# Nanobody Replacements Against the Glycine Cleavage System H Protein

The target is the bacterial glycine cleavage system H protein.

Target sequence: MSNPSNLRYAPTHEWAKQDGDVVTIGVTAFAIEQLTEPTYLELPTVGAELKAGDKFGIIESYKSTSDLYSPVAGTVIERNEPLVDDGPTKRKGDPKPVNDDAFGAGWMVKIKLAPGATLEHLLTAAQYDQQLASEGH

Starting nanobody, numbered sequentially along the chain: QVQLQESGGGLVQAGGSLRLSCAASGNIKPIPYVGWYRQAPGKEREFVAAITNDGVTNYADSVKGRFTISRDNAKNTVYLQMNSLKPEDTAVYYCASFFAGYWGQGTQVTVSS

A model of the two together, with the target as the first chain:
Amino acid sequence: MSNPSNLRYAPTHEWAKQDGDVVTIGVTAFAIEQLTEPTYLELPTVGAELKAGDKFGIIESYKSTSDLYSPVAGTVIERNEPLVDDGPTKRKGDPKPVNDDAFGAGWMVKIKLAPGATLEHLLTAAQYDQQLASEGH
Amino acid sequence: QVQLQESGGGLVQAGGSLRLSCAASGNIKPIPYVGWYRQAPGKEREFVAAITNDGVTNYADSVKGRFTISRDNAKNTVYLQMNSLKPEDTAVYYCASFFAGYWGQGTQVTVSS
Repeated sequence: MSNPSNLRYAPTHEWAKQDGDVVTIGVTAFAIEQLTEPTYLELPTVGAELKAGDKFGIIESYKSTSDLYSPVAGTVIERNEPLVDDGPTKRKGDPKPVNDDAFGAGWMVKIKLAPGATLEHLLTAAQYDQQLASEGH
Repeated sequence: QVQLQESGGGLVQAGGSLRLSCAASGNIKPIPYVGWYRQAPGKEREFVAAITNDGVTNYADSVKGRFTISRDNAKNTVYLQMNSLKPEDTAVYYCASFFAGYWGQGTQVTVSS
């Protein structure tokens, strides 16, 4: 699976897709390959304010657990509700789309960028691919 | 606990060069993603350049081709070589760990015309 060239990437394996002042966040297919099929996902509430590098969630498989880090500063304005548990209705979340379509249906949150925030600090696909190669993958 | 200390700033004429250093202490492992922001008077901090622990570099468009970031893991130090300096590069330059929230105190770079 190639890493889409229209996205920006964190060294911690989150991707960011910018549409104006709204950024969609997920994890890369490489991250899922290392984690194995996710069984549980925890995401922030809508309205949460994040700084770049803040832990915003947890993703788990039968093999391991990993923290999720926000690549950008801003406010959570939307999350992919079917992926996560819904306490009031007791519906169990289904993170299968993260496994099956990491860069599409597996999206996790949308962030309204803080004033002045940019994605310039994030890696291009070529830079992210270079990092993966240097880490022995 | 990681501490970042910048050095190498100063006054230079347009077209000149400076080399900034950022020494990390308090942790024996290299910091995974370290780089530079800058802030001119009355402006927001803006991203300049960053380097991963494995040597992958990233540059703001405004500095590409003029600035080079590098690291020496034996000294736990990150460098910013700034060439072809312009008055617009005048700012306080901060070393930062982008995902752990550590910031240096800043070093002044002044480029005269």

All structures here are computed, and every change in binding is judged by a structure prediction model's interface score rather than by a laboratory measurement.

## p.Tyr33Asn/p.Asp54Val/p.Ala100Glu

The first candidate changes three loops of the starting design, which serves as the template. In CDR1, Tyr33 packs against the target's Pro11 and Leu123, and its side chain hydrogen-bonds to the backbone of the target's His121. In CDR2, Asp54 rests on the target's Ser134, with its negative charge close to that of the target's Glu135. In CDR3, Ala100 has no lasting contact with the target.

The candidate comes out behind in the prediction, and the template stands. The model does not settle on a placement it trusts, so no new contacts can be read. With three replacements made together, the cause stays open.

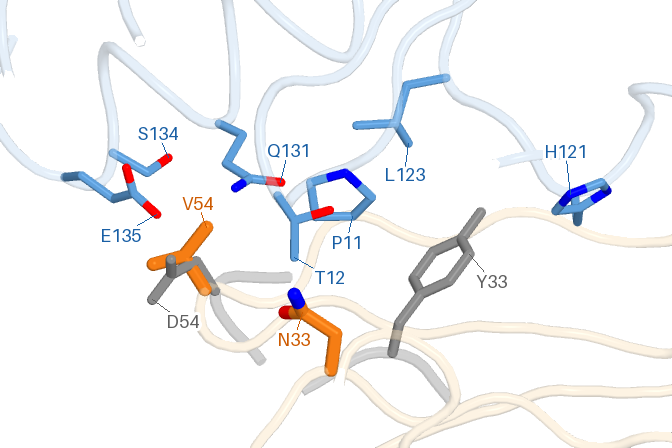
Close-up of p.Tyr33Asn and p.Asp54Val, with old side chains in gray, new ones in orange and target residues, including Pro11, His121, Leu123, Ser134 and Glu135, in blue. In every panel, a dashed line is a polar contact in that particular model; the description keeps to bonds found in a majority of the models.

## p.Phe98Ile

Residue 98 lies in CDR3. In the template, Phe98 only grazes the target's Ala52. The replacement exchanges its aromatic ring for a smaller, branched aliphatic chain.

By the score, this candidate is far superior, and Ile98 is carried forward. Ile98 now packs against the target's Ala52, while the neighboring Phe99 adds contacts with the target's Pro71 and His121. Val56 gives up its contact with the target's Gln131. A likely reason is size: the smaller hydrophobic chain may fit better beside the small alanine.

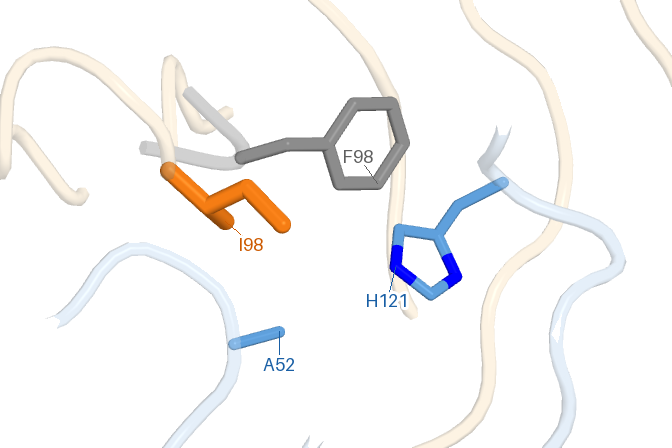
Close-up of p.Phe98Ile beside the target's Ala52 and His121.

## p.Tyr33Asn

This candidate tests the CDR1 replacement by itself. In the current template, Tyr33 packs on the target's Pro11, His121 and Leu123, and its side chain holds a hydrogen bond to the backbone of His121. Asparagine is polar but smaller, and has no aromatic ring.

It comes out far behind in the prediction, so Tyr33 stays. No trustworthy placement emerges for the variant. Because nothing else changes, the loss can be assigned to this position, and the missing aromatic surface is a plausible reason.

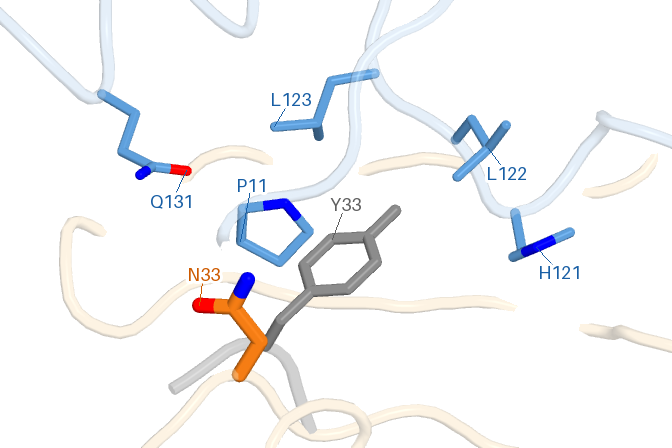
Close-up of p.Tyr33Asn, the variant laid onto the earlier design's pose, with the target's Pro11, His121, Leu122, Leu123 and Gln131.

## p.Tyr33Val/p.Asp54Leu/p.Phe99Leu

Here three contacting residues become aliphatic. Tyr33 has the packing and hydrogen bond just described. Asp54 packs on the target's Ser134 and hydrogen-bonds to it. Phe99, in CDR3, spreads over the target's Ala10, Pro11, Gly53, Pro71 and His121.

The candidate is far inferior by the score, and the template is unchanged. Again the model offers no reliable pose. Valine cannot supply the hydrogen bond of Tyr33, and leucine lacks the aromatic ring of Phe99; either loss could contribute, but the bundle does not separate them.

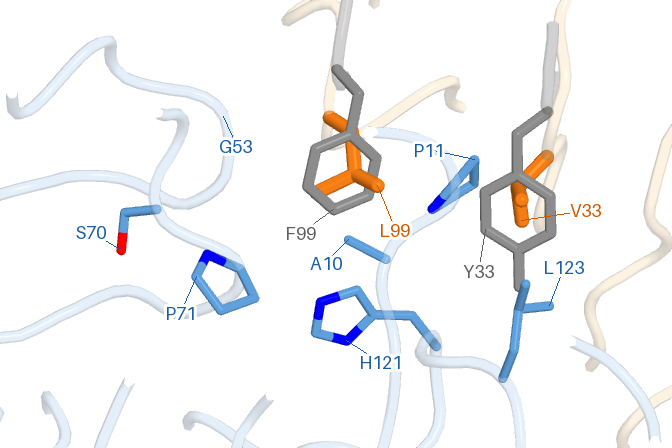
Close-up of p.Phe99Leu and p.Tyr33Val near the target's Ala10, Pro11, Gly53, Pro71, His121 and Leu123.

## p.Asn58Ser

Asn58 sits in CDR2, where its side chain hydrogen-bonds to the backbone of the target's Glu120 and Leu122. Serine is also polar, but shorter.

This candidate comes out behind in the prediction, and Asn58 is kept. Ser58 hydrogen-bonds to the target's Gln127 instead, and both backbone bonds disappear. Ile98 also loses its packing on the target's Ala52. The shorter side chain probably cannot maintain the same backbone bonds.

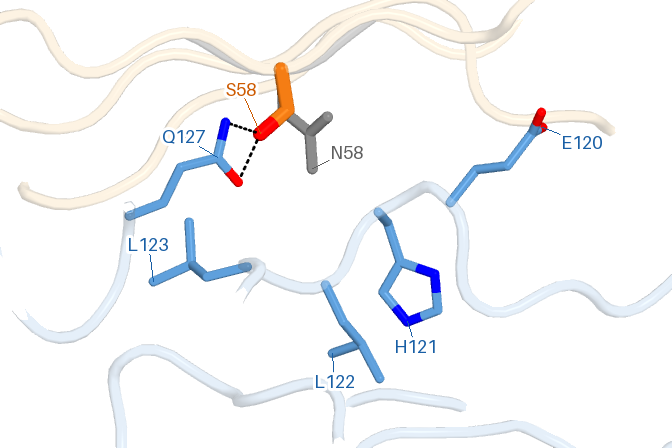
Close-up of p.Asn58Ser with the target's Glu120, His121, Leu122, Leu123 and Gln127.

## p.Tyr33Met

Methionine offers another test of CDR1. Tyr33 still packs on the target's Pro11, His121 and Leu123 while bonding to the backbone of His121. The replacement is long and hydrophobic, but lacks a hydroxyl group.

By the score it is far inferior, and Tyr33 remains in the template. Met33 packs on the same three target residues, yet the hydrogen bond is gone. Nearby, Pro32 gains contact with the target's Pro11, while Asn58 loses its bond to the backbone of Glu120 and Ile98 its packing on Ala52. Hydrophobic contact alone thus appears insufficient here; the lost polar interaction is a likely part of the cost.

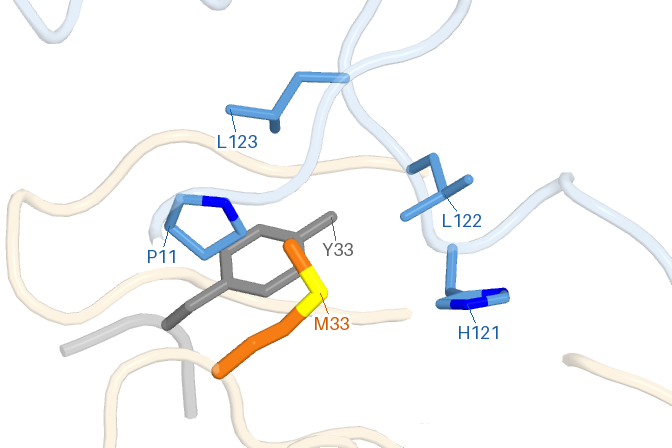
Close-up of p.Tyr33Met with the target's Pro11, His121, Leu122 and Leu123.

## p.Pro32Ile

Next to Tyr33 in CDR1, Pro32 has no lasting contact with the target in the template. Isoleucine puts a larger, flexible hydrophobic side chain there.

The candidate comes out ahead in the prediction, and Ile32 joins the template. It packs on the target's Pro11, and Asn58 gains a hydrogen bond to the backbone of His121. Ile98, however, loses its packing on Ala52. The added hydrophobic contact with Pro11 is a reasonable explanation for the gain.

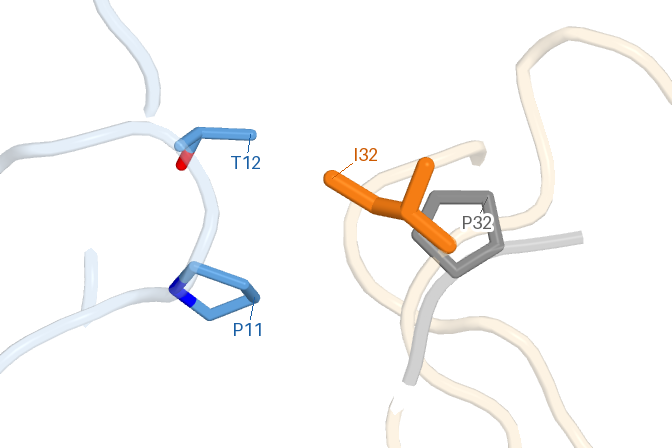
Close-up of p.Pro32Ile with the target's Pro11 and Thr12.

## p.Ile32Pro/p.Tyr33His/p.Asp54Ile

This candidate restores proline at position 32 and alters two further residues. Ile32 packs on the target's Pro11. Tyr33 contacts Pro11 and Leu123 and bonds to the backbone of His121. Asp54 packs on and hydrogen-bonds to the target's Ser134, but its negative charge lies near Glu135.

It is far inferior by the score, leaving the template as it was. Pro32 loses the contact with Pro11, and His33 retains only packing on that residue. Ile54 packs on the target's Gln130, Gln131 and Ser134. Asn58 exchanges its bonds to the backbone of Glu120 and His121 for one to Gln127. The weakened CDR1 contacts may outweigh the new packing at position 54, though the replacements are not separated.

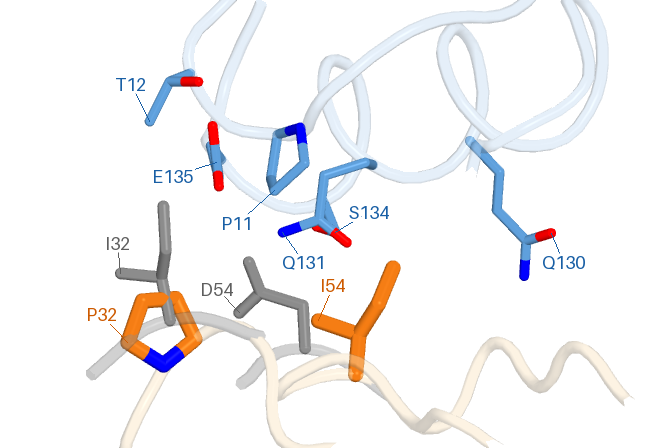
Close-up of p.Asp54Ile and p.Ile32Pro with the target's Pro11, Thr12, Gln130, Gln131, Ser134 and Glu135.

## p.Asp54Val

Now the CDR2 position is changed alone. Asp54 has its hydrogen bond to and packing on the target's Ser134, set against the nearby like charge of Glu135. Valine is uncharged and hydrophobic.

This candidate comes out ahead in the prediction, and Val54 is carried forward. Val54 packs on the target's Gln131 and Ser134. The binder's Thr52 gains packing and a hydrogen bond at Gln131, and Asn53 also hydrogen-bonds to it. Relief from the like charge probably helps, even though the bond to Ser134 is lost.

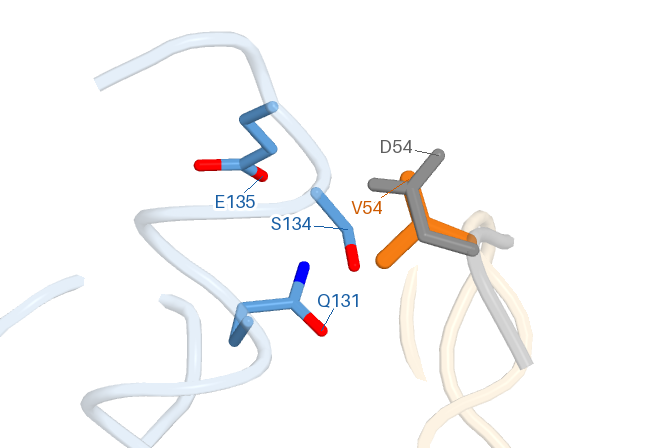
Close-up of p.Asp54Val with the target's Gln131, Ser134 and Glu135.

## p.Tyr33Asn, on the Current Template

The asparagine replacement returns, now in a binder with Ile32, Val54 and Ile98. Tyr33 packs on the target's Pro11 and Leu123 and keeps its side-chain bond to the backbone of His121.

The result is again far behind in the prediction, so the template does not change. The model gives no dependable placement for Asn33. The improvements elsewhere do not make up for the tyrosine, whose aromatic surface asparagine cannot replace.

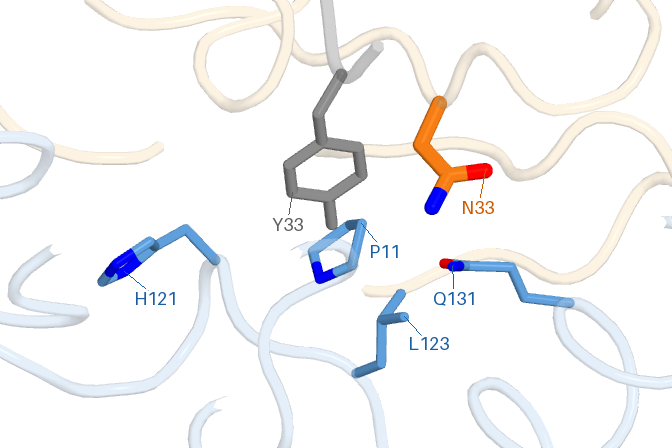
Close-up of p.Tyr33Asn with the target's Pro11, His121, Leu123 and Gln131.

## p.Ile28Leu/p.Tyr33Asn/p.Ala100Asp

Two residues without lasting target contacts, Ile28 in CDR1 and Ala100 in CDR3, change alongside Tyr33. The tyrosine has the same packing and hydrogen bond as before.

By the score, the candidate is far inferior; the template stands. Asn33 packs only on the target's Pro11, while Leu28 and Asp100 still find no stable partner. Asn58 loses its bond to the backbone of Leu122, and Phe99 its contacts with Pro71 and His121. Since p.Tyr33Asn alone is already far inferior on this template, it may account for much of the loss. The other two effects remain unknown.

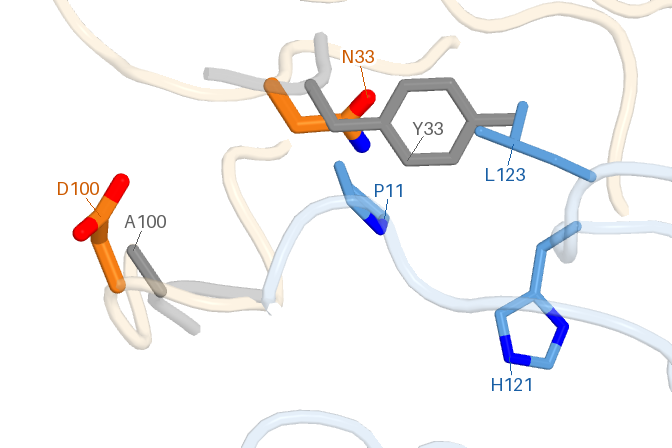
Close-up of p.Tyr33Asn and p.Ala100Asp with the target's Pro11, His121 and Leu123.

## p.Tyr33Met/p.Thr52Asn/p.Val56Ile

This candidate joins the methionine replacement to two in CDR2. Tyr33 packs on the target's Pro11 and Leu123 and bonds to the backbone of His121. Thr52 packs on and hydrogen-bonds to Gln131, while Val56 packs on Gln127, Gln130 and Gln131.

It comes out far behind in the prediction, and none of the replacements is kept. Met33 makes only slight contact with the target. Asn52 keeps the hydrogen bond but not the packing, and Ile56 retains all of Val56's packing. Asn53 loses its bond to Gln131, and Asn58 swaps one to the backbone of Glu120 for one to Gln127. Losing Tyr33 is a likely contributor, given the earlier methionine result; the CDR2 effects cannot be isolated.

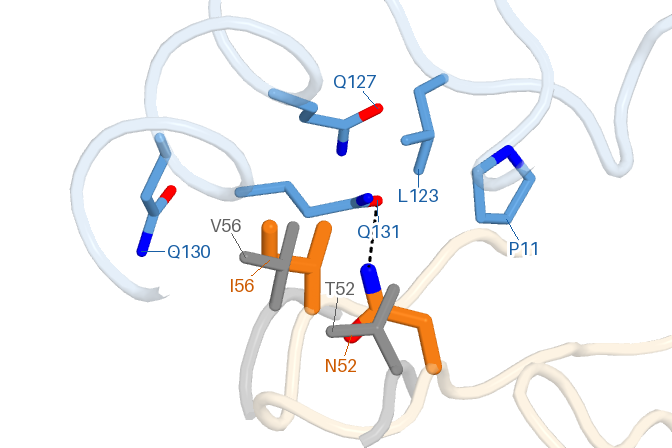
Close-up of p.Val56Ile and p.Thr52Asn with the target's Pro11, Leu123, Gln127, Gln130 and Gln131.

## p.Pro30Ser/p.Ile31Leu/p.Val54Gly

Pro30 and Ile31, both in CDR1, have no lasting contact with the target. Val54 packs on the target's Gln131 and Ser134, and glycine removes its side chain.

The candidate is superior by the score, and all three replacements enter the template. Ser30 and Leu31 still lack stable target contacts, and Gly54 touches Gln131 and Ser134 only lightly. Phe99 gains packing on Thr12 but loses it on His121 and Leu122. These contacts do not clearly explain the gain, nor can it be credited to any one replacement.

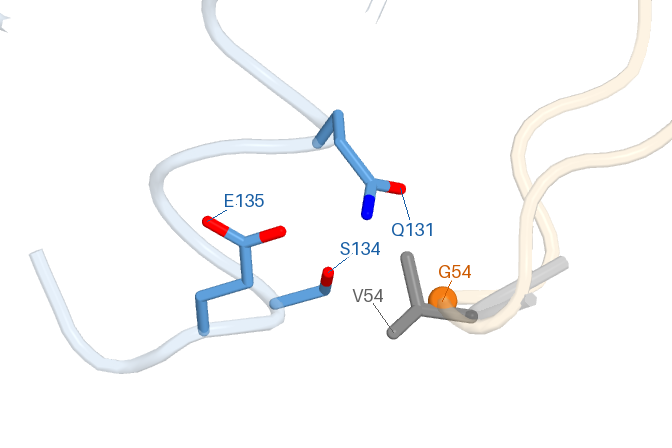
Close-up of p.Val54Gly with the target's Gln131, Ser134 and Glu135.

## p.Ser30Arg/p.Asn53Ser/p.Gly54Val

Ser30 has no lasting target contact, Asn53 hydrogen-bonds to the target's Gln131, and Gly54 touches Gln131 and Ser134 lightly. This candidate changes all three, bringing valine back at position 54.

It comes out behind in the prediction, so the template keeps its residues. Val54 recovers its packing, but Ser53 loses the bond to Gln131, and Arg30 finds no stable contact. Ile32 loses its packing on Pro11; Phe99 trades Thr12 for His121 and Leu122. The lost polar bond may matter, but the bundle leaves the cause uncertain.

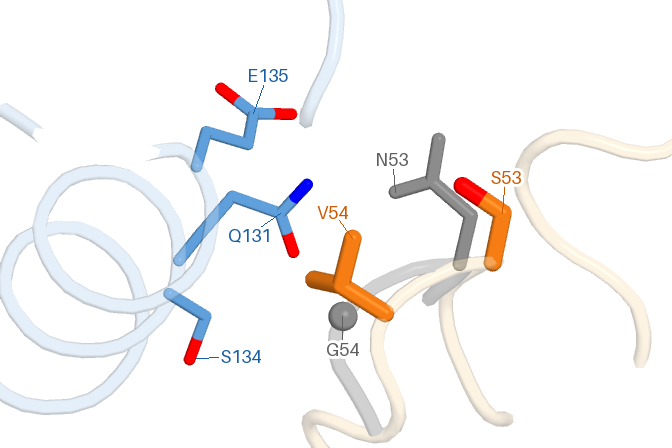
Close-up of p.Gly54Val and p.Asn53Ser with the target's Gln131, Ser134 and Glu135.

## p.Ile32Trp/p.Val56Tyr/p.Ile98Gly

Three hydrophobic positions change here. Ile32 packs on the target's Pro11 and Thr12, Val56 on Gln127, Gln130 and Gln131, and Ile98 lightly touches Ala52, Gly53 and His121.

By the score, this candidate is far inferior, and the template is retained. No pose is reliable enough to show new contacts. The two larger aromatic side chains may fit poorly, and glycine removes the side chain at position 98, but their effects cannot be told apart.

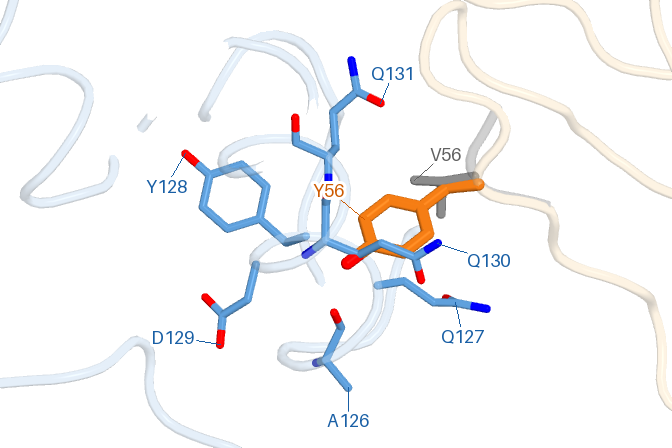
Close-up of p.Val56Tyr, the variant laid onto the earlier design's pose, with the target's Gln127, Gln130 and Gln131 among the residues drawn.

## p.Thr52Val

In CDR2, Thr52 packs on the target's Gln131 and hydrogen-bonds to it. Valine is similar in size but has no hydroxyl group.

The candidate comes out far behind in the prediction, and Thr52 stays. Val52 packs on Gln131 and Leu123, but its hydrogen bond is absent. Asn53 also loses its bond to Gln131, Tyr33 its packing on Leu123, and Phe99 its contact with Pro71. The missing polar group is the likely starting point, since valine preserves much of threonine's bulk.

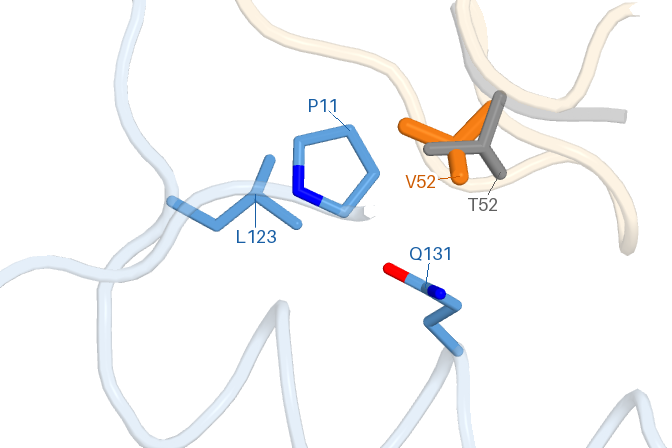
Close-up of p.Thr52Val with the target's Pro11, Leu123 and Gln131.

## The Best Design

The final template is the best design overall and comes out far ahead of the starting nanobody in the prediction. It carries p.Pro30Ser/p.Ile31Leu/p.Pro32Ile/p.Asp54Gly/p.Phe98Ile. Whether it binds in reality is unknown.

Final nanobody sequence: QVQLQESGGGLVQAGGSLRLSCAASGNIKSLIYVGWYRQAPGKEREFVAAITNGGVTNYADSVKGRFTISRDNAKNTVYLQMNSLKPEDTAVYYCASIFAGYWGQGTQVTVSS

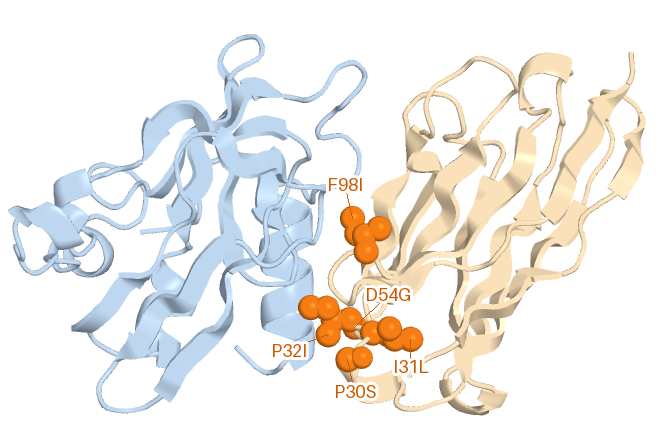
The whole final complex, with the target in pale blue, the binder in pale orange and the side chains that differ from the start as orange spheres.

## What This Target Wants From a Binder

The predictions favor a CDR1 that combines hydrophobic contact with a well-placed polar group. Position 33 is the clearest case: tyrosine packs beside the target's Pro11 and Leu123 and bonds to the backbone of His121. Asparagine and methionine each fail to replace it when tested alone, while valine and histidine appear only in losing bundles. At position 32, isoleucine is favored over proline; tryptophan is unproven because it was never isolated.

CDR2 needs polar side chains facing the target's Gln131 and the backbone around Glu120 to Leu122. Threonine at 52 and asparagine at 58 are supported by single replacements. Asparagine at 53 also looks useful, with less certainty. Val56 supplies packing along the glutamines, but its alternatives were tested only in bundles. Position 54 favors losing the negative charge near Glu135. Valine improves on aspartate there; glycine belongs to the best design, but its own effect is unresolved.

In CDR3, isoleucine at 98 is strongly favored over phenylalanine, although its contact with Ala52 comes and goes. Phe99 provides broad hydrophobic contact around Pro11 and Pro71, and is best kept until leucine is tested alone.

The main things to avoid are removing Tyr33, giving up the polar groups at 52 and 58, and placing negative charge beside Glu135. Added hydrophobic packing does not reliably compensate for a lost hydrogen bond.